Client: My target is a CAP domain-containing protein from Chitinophagaceae, possibly just one domain of it: MLQLVNATRKKGCQCGDTWYPSAPSVTWNDALEKAAMNHSSDMFAKKYFSHTSADGTKAGSRIDAAGYRWKFYGENIAMGYTNEKEVIEGWISSPGHCKNIMNPNFKEMGVANKGSYWTQEFGAK

My starting design is a 68-residue minibinder: MIIKKYPNYELAANLDDNGKIKMMMLRRKNGPVIKAFSYDEGKYIDADTEEKYTKKEALKLFEKYIKQ

Computed backbone of the complex, before any changes:
């Protein structure tokens, strides 16, 4: 997952009608991964698909609760993909998700999958 | 539950325990969900943007994908 994201960031990417130039690599962060797994698990267990959790919490609050004190964050979600390459390609083909992947303000990332519910958390402190 | 089939897409819904729509989604046949709305108190909420739409507006947005 991290290698695929960083390969895209290094090359630059067309997100819809906007070109995003090369961005620095992100590093993996365990707290962002924890937040991602918590959200994917909640969506899978309760059968919903939203940036807002079943209890009404938002992505920023979930990331903070996982121990990541963000200055910036971004969240991508996806459903129905069976492997990491396909979900990254799906996000890149979606302008809003692609913008998160290419955002130069993000320094760290974590990703999780539960029952084909994917969550990608980006952050910077 | 599949609501309607198209050549390359399926319109499907997840229902709550009372048989009411909880989420409506457009997916590629044998593939991923490409657009989804949750349902809350008469409104369809875009899963990606969280913008609120009527049912008519949400169905119109699905049609943009289907016509491709």
């Amino acid at each position: 997952m991290l290698q695929l994201v960083n390969a895209t960031r290094k090359k630059g990417c067309q997100c819809g009608d906007t070109w995003y130039p090369s961005a620095p690599s992100v590093t993996w962060n365990d707290a962002l991964e924890k937040a991602a797994m918590n959200h994917s698990s909640d969506m899978f267990a309760k059968k919903y698909f939203s940036h807002t959790s079943a209890d009404g919490t938002k992505a920023g609050s979930r990331i903070d609760a996982a121990g990541y004190r963000w200055k910036f964050y971004g969240e991508n979600i996806a459903m129905g993909y069976t492997n990491e390459k396909e979900v990254i390609e799906g996000w890149i083909s979606s302008p809003g998700h692609c913008k998160n992947i290419m955002n130069p303000n993000f320094k760290e990332m974590g990703v999780a999958n539960k029952g084909s519910y994917w969550t990608q958390e980006f952050g910077a402190k | 539950m599949i609501i309607k089939k198209y050549p390359n897409y399926e319109l499907a819904a997840n229902l709550d325990d009372n048989g009411k729509i909880k989420m409506m989604m457009l997916r590629r046949k044998n593939g991923p969900v490409i657009k989804a709305f949750s349902y809350d108190e008469g409104k369809y909420i875009d899963a990606d943007t969280e913008e609120k739409y009527t049912k008519k507006e949400a169905l119109k947005l699905f049609e943009k994908y289907i016509k491709q």

What is the site like?

Consultant: It takes in the target's stretch from Lys46 to His51, strand residues Ile77 and Met79, the loop at Gly80 and Tyr81, and Ser94 through His97, where a helix begins. All the structures and binding effects I describe are computed predictions, not laboratory measurements. Each variant is compared with the baseline, the best design up to that point.

Client: The binder's Lys22, on its third strand, hydrogen-bonds to the backbone of target Lys46. Should I expect Lys22Asp to boost binding?

Consultant: No, expect a decline, with no reliable pose predicted. Aspartate is probably too short for that contact, and it cannot donate a hydrogen bond as lysine does.

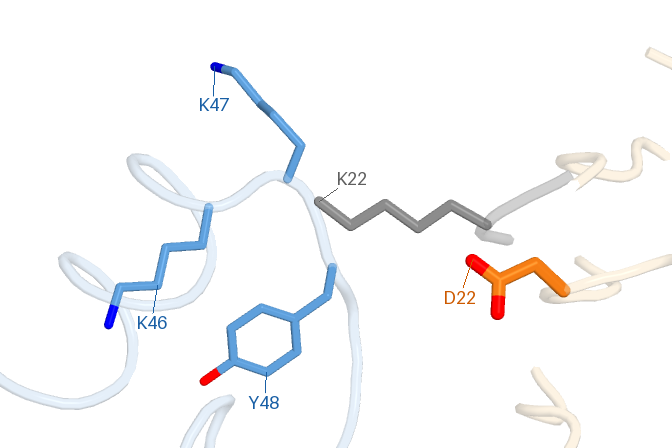
Lys22Asp near target Lys46, Lys47 and Tyr48, with the old side chain gray, the new one orange and the target's residues blue. Dashes in these pictures mark polar contacts in a single prediction; the description keeps to bonds found in a majority of the models.

Client: Asp48, in a binder loop, hydrogen-bonds to target His97. Is the Asp48Asn variant worse than the baseline?

Consultant: Yes, it is predicted to be worse, and its placement is uncertain. Asparagine is about the same size but neutral, which suggests the charge matters.

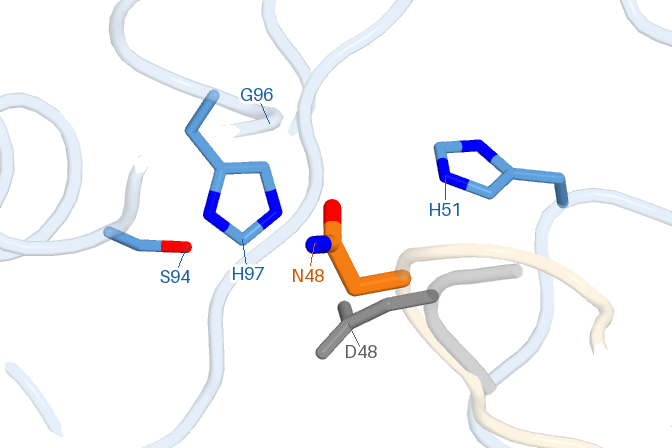
Asp48Asn with target His51, Ser94, Gly96 and His97.

Client: On the binder's second and third strands, Asn14 grazes target Lys47 and Met23 rests on target Phe49. Choose one label for Asn14Phe + Met23Asn: beneficial, detrimental or neutral.

Consultant: Beneficial, by prediction, so this becomes the baseline. Phe14 lies against the target's Lys47, Tyr48 and Met79, while Asn23 still touches Phe49 and hydrogen-bonds to its backbone. Extra buried surface and that new bond could both help, so neither swap gets sole credit.

The pose also shifts. Binder Lys22 gains a hydrogen bond to the backbone of target Lys47, and binder Ala47 bonds through its own backbone to target His51. Binder Asp48 trades its original bond to His97 for one to Ser94, and binder Glu50 loses its hydrogen bond to Thr52 and salt bridge with Lys58.

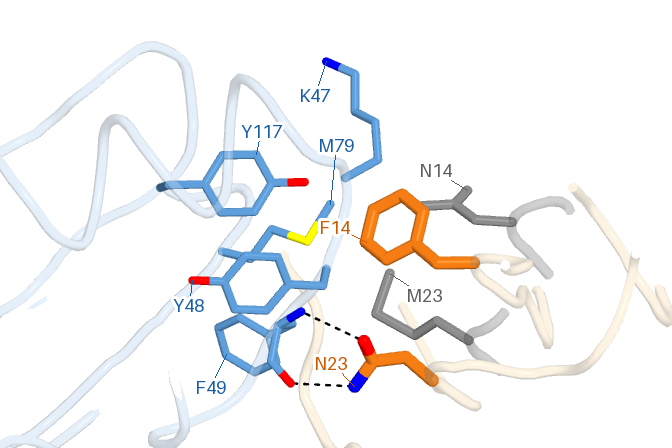
Asn14Phe + Met23Asn with target Lys47, Tyr48, Phe49, Met79 and Tyr117.

Client: The binder's loop residue Val33 packs against target Met79, and their backbones hydrogen-bond. I'm worried Val33Ala might wreck binding. Should I be?

Consultant: Yes, binding is predicted to worsen sharply, with no convincing pose. Alanine can make the same backbone bond, so the likelier loss is valine's nonpolar bulk against the methionine.

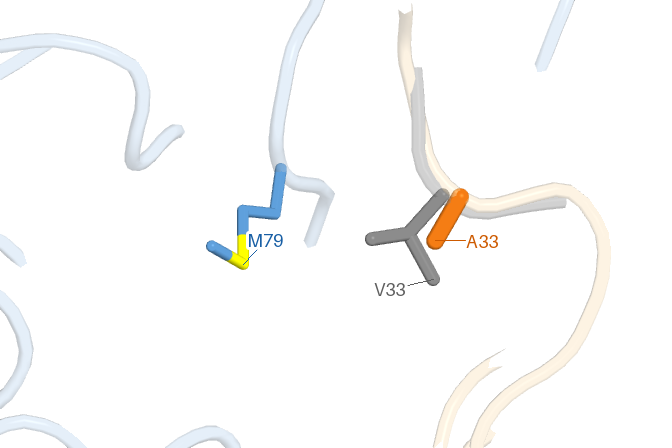
Val33Ala laid onto the baseline's pose, beside target Met79.

Client: Binder Asn23 touches target Phe49 and bonds to its backbone. Summarise the binding consequence of Asn23His.

Consultant: Greatly reduced binding is predicted, and the complex is uncertain. The larger ring may be unable to reproduce the amide's hydrogen-bond geometry.

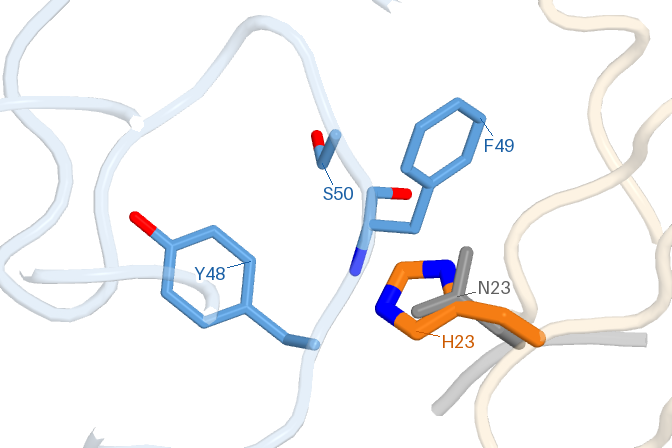
Asn23His with target Tyr48, Phe49 and Ser50.

Client: Ser38, on the binder's fourth strand, brushes target Phe49 and Ser50. Binder Asp48 now bonds to Ser94 and nestles against Gly96 and His97, bonding to their backbones. Should I expect Ser38Ala + Asp48Glu to improve binding?

Consultant: No, expect a steep decline, with no dependable pose predicted. One swap removes a hydroxyl and the other lengthens an acid, and this variant alone cannot separate their effects.

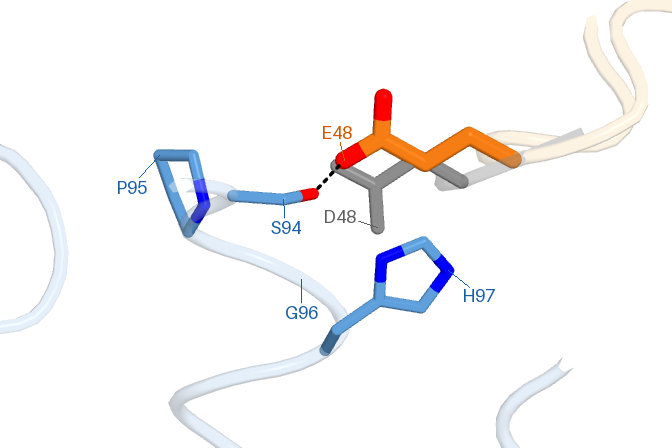
Asp48Glu with target Ser94, Pro95, Gly96 and His97.

Client: Binder Lys22 bonds to the backbones of target Lys46 and Lys47, and Ser38 has only those light contacts. Is Lys22Ser + Ser38Asn worse than the baseline?

Consultant: Yes, far worse in the prediction, which settles on no clear pose. Serine probably lacks lysine's reach, but the bulkier residue at 38 could also be responsible.

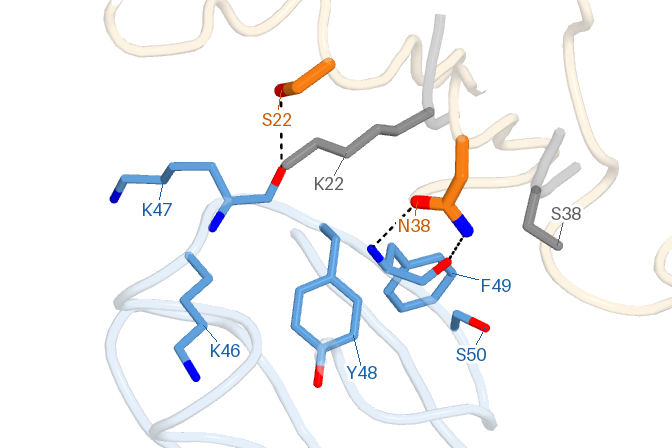
Lys22Ser + Ser38Asn with target Lys46, Lys47, Tyr48, Phe49 and Ser50.

Client: The binder's Gly31, in a loop, skims target Gly80, and its Glu50, on the sixth strand, leans on target His51. Is Gly31His + Glu50Gln beneficial, detrimental or neutral?

Consultant: Strongly detrimental, as modelled, with no trustworthy placement. The loop may need glycine's flexibility, or His51 may favor an acidic neighbor. Either swap could be the cause.

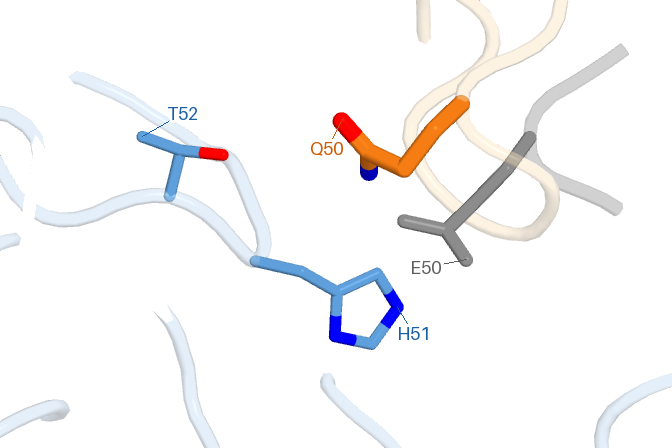
Glu50Gln with target His51 and Thr52.

Client: Binder Ala47, in a loop, touches target Phe49 and bonds through its backbone to His51. Should I worry about Ala47Pro?

Consultant: Yes, predicted binding falls a long way and the pose becomes uncertain. Proline lacks a backbone NH and restricts the loop's shape, either of which could disrupt the bond to His51.

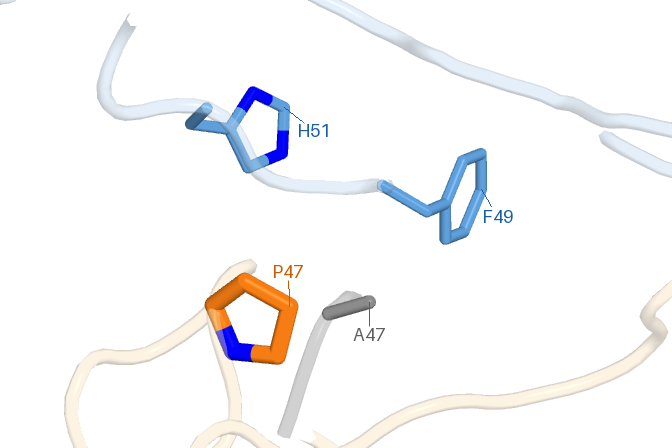
Ala47Pro with target Phe49 and His51.

Client: Binder Asp48 bonds to target Ser94 and the backbones of Gly96 and His97. What does Asp48Glu alone do to binding?

Consultant: It is predicted to enhance it, and it joins the baseline. Glu48 keeps the bonds to Ser94 and Gly96, gives up the one to His97, and packs against all three. The extra methylene may give a closer fit while keeping a negative charge at the start of a helix, generally a favorable spot for one. The earlier paired loss therefore points to Ser38Ala, alone or in combination.

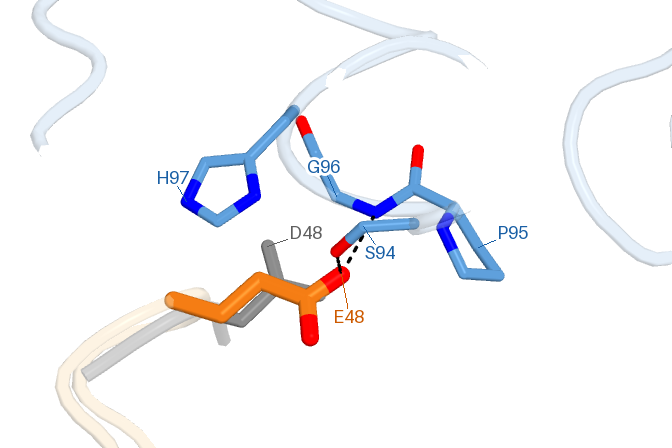
Asp48Glu with target Ser94, Pro95, Gly96 and His97.

Client: With binder Glu48 bonded to target Ser94 and Gly96, should I expect a boost from Glu48Gln?

Consultant: No, a decline is predicted. Gln48 loses both hydrogen bonds and only rests against His97, though binder Asn23 picks up a contact with target Tyr48. Both amides now trail their matching acids, so the carboxylate seems to be what counts.

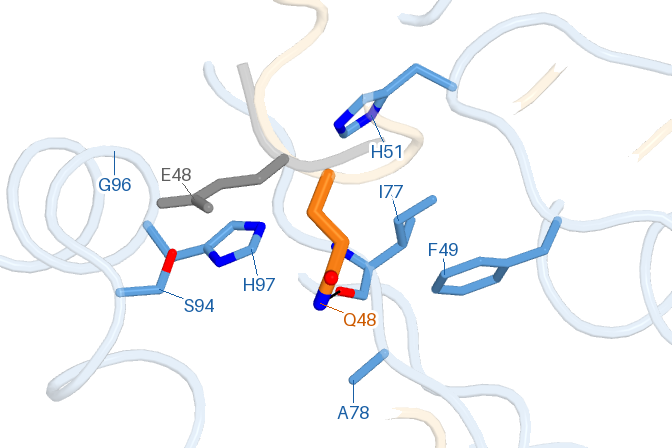
Glu48Gln with target Phe49, His51, Ile77, Ser94, Gly96 and His97.

Client: Binder Ala47 still contacts target Phe49 and His51. Is the Ala47Gly variant a worse binder than the baseline?

Consultant: Yes, it is predicted to be much worse, with no credible pose. Glycine removes the methyl group beside Phe49 and may leave the loop too flexible.

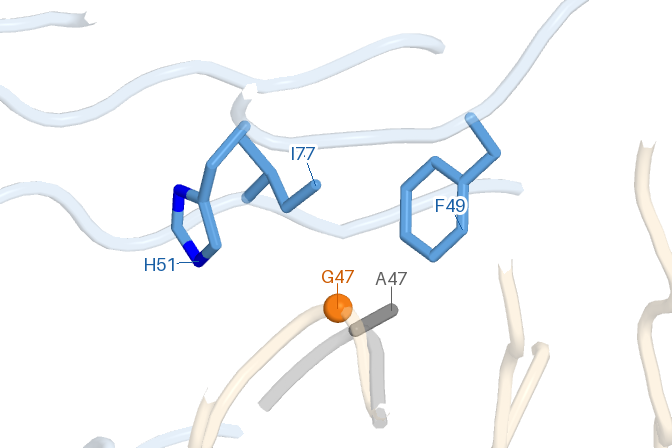
Ala47Gly laid onto the baseline's pose, with target Phe49, His51 and Ile77.

Client: Binder Val33 sits against target Met79, backbones bonded, and binder Glu50 against His51. Which label fits Val33Leu + Glu50Arg?

Consultant: Detrimental, with a large predicted loss and no settled pose. Leucine branches differently and might fit Met79 poorly, while arginine reverses the charge beside His51. The pair doesn't show which matters more.

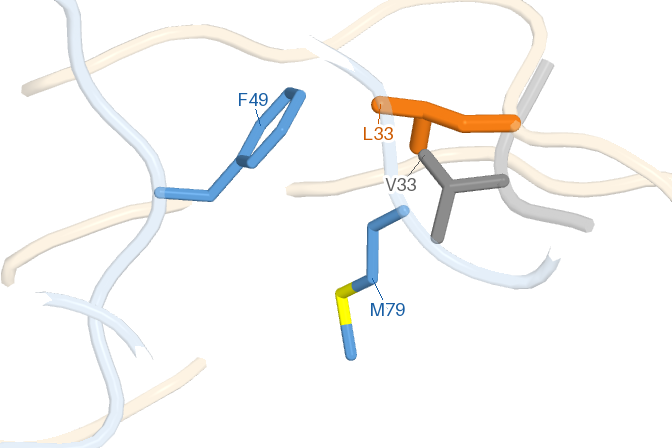
Val33Leu with target Phe49 and Met79.

Client: Binder Glu50 just packs against target His51. Could Glu50Ser on its own wreck binding?

Consultant: Yes, binding is predicted to drop badly, and the docking is unclear. Serine gives up both length and charge, though one packing contact hardly explains so large an effect.

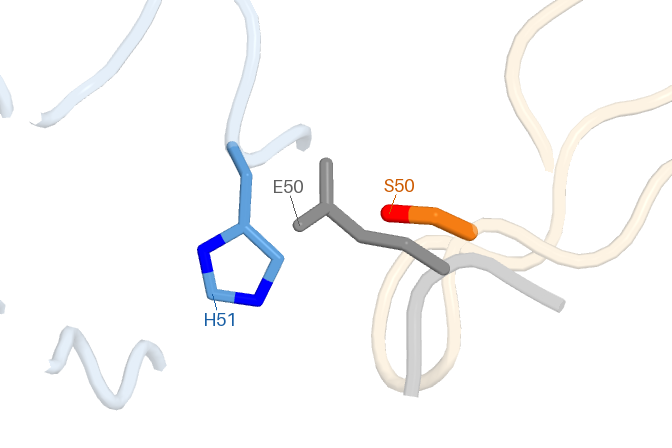
Glu50Ser beside target His51.

Client: At that same contact with target His51, summarise the consequence of Glu50Gly.

Consultant: Much weaker predicted binding, again without a reliable pose. Glycine leaves no side chain to meet His51 and may loosen the binder's strand. Together with the serine result, this suggests glutamate's side chain contributes something important.

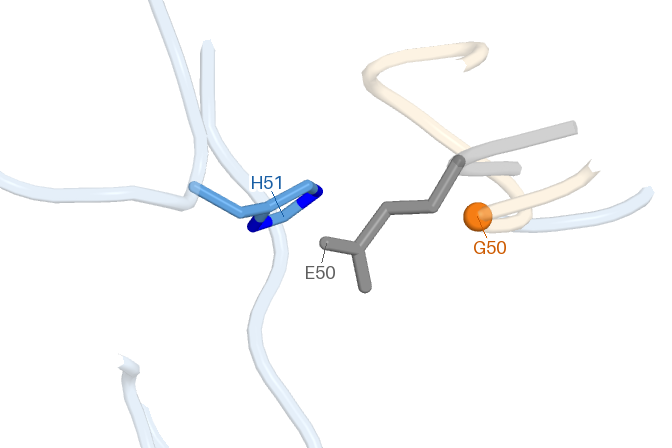
Glu50Gly beside target His51.

Client: Binder Ala47 has its contact with target Phe49 and its backbone bond to His51. Should I expect Ala47Thr to strengthen binding?

Consultant: Yes, a large boost is predicted, and this becomes the baseline. Thr47 keeps both interactions and also reaches target Ile77. Its branched side chain seems to fill space that alanine leaves open, without glycine's looseness or proline's missing NH.

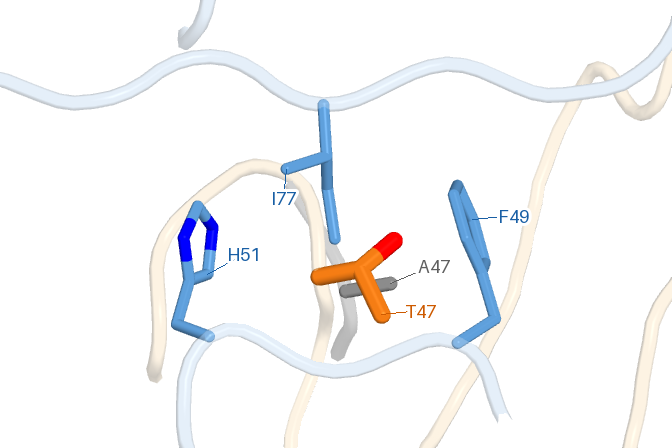
Ala47Thr with target Phe49, His51 and Ile77.

Client: Binder Lys22 still bonds to the backbones of target Lys46 and Lys47. Is Lys22Leu worse than the baseline?

Consultant: Yes, predicted binding is weaker. Leu22 makes only glancing contact with target Lys47 and Tyr48, and both hydrogen bonds are gone. As with aspartate, the likely problem is losing a long side chain that can donate them.

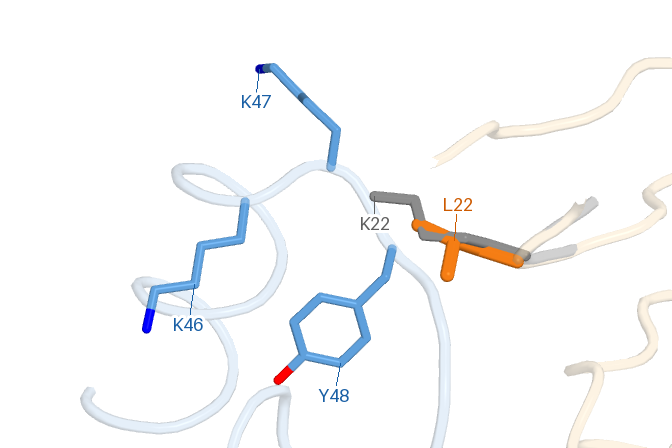
Lys22Leu with target Lys46, Lys47 and Tyr48.

Client: Pro32, in a binder loop, lies against target Gly80 and Tyr81. Is Pro32Lys beneficial, detrimental or neutral?

Consultant: About neutral, by prediction, so the baseline keeps its proline. Lys32 stays against Tyr81 and forms a salt bridge with target Glu86, but loses the packing on Gly80. The gain and loss may roughly cancel.

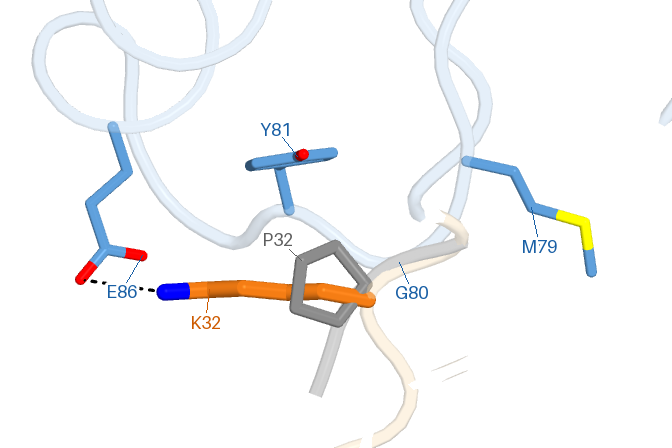
Pro32Lys with target Met79, Gly80, Tyr81 and Glu86.

Client: Which design comes out best overall?

Consultant: The one carrying Asn14Phe + Met23Asn + Ala47Thr + Asp48Glu, which has a confidently modelled interface and far better predicted binding than the start. Its sequence is: MIIKKYPNYELAAFLDDNGKIKNMMLRRKNGPVIKAFSYDEGKYIDTETEEKYTKKEALKLFEKYIKQ

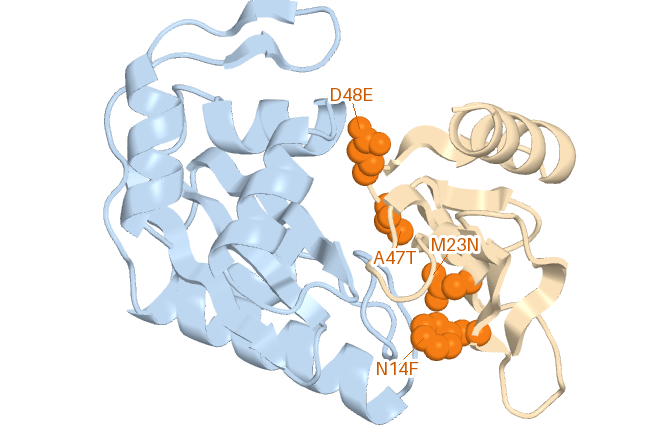
The whole final complex, with the target pale blue, the binder pale orange and the side chains that differ from the start as orange spheres.

Client: So what does this target want from a binder?

Consultant: The predictions favor close packing around the target's Phe49, Ile77 and Met79, together with hydrogen bonds to its backbone. On the binder, that means a small branched threonine at 47, valine at 33, and Ala36 left in place against Phe49, though that position is untested. Phenylalanine at 14 and asparagine at 23 are favored as a pair.

Among the charged residues, they favor lysine at 22 to reach the backbone of target Lys46 and Lys47, an acid at 48, preferably glutamate, beside Ser94 through His97, and glutamate at 50 against His51. Binder position 32 accepts either proline or lysine.

They argue against amides at 48, glycine or proline at 47, histidine at 23, aspartate or leucine at 22, and shrinking the side chain at 33 or 50. Keeping Gly31 and Ser38 is also prudent, though the evidence for both comes only from paired swaps.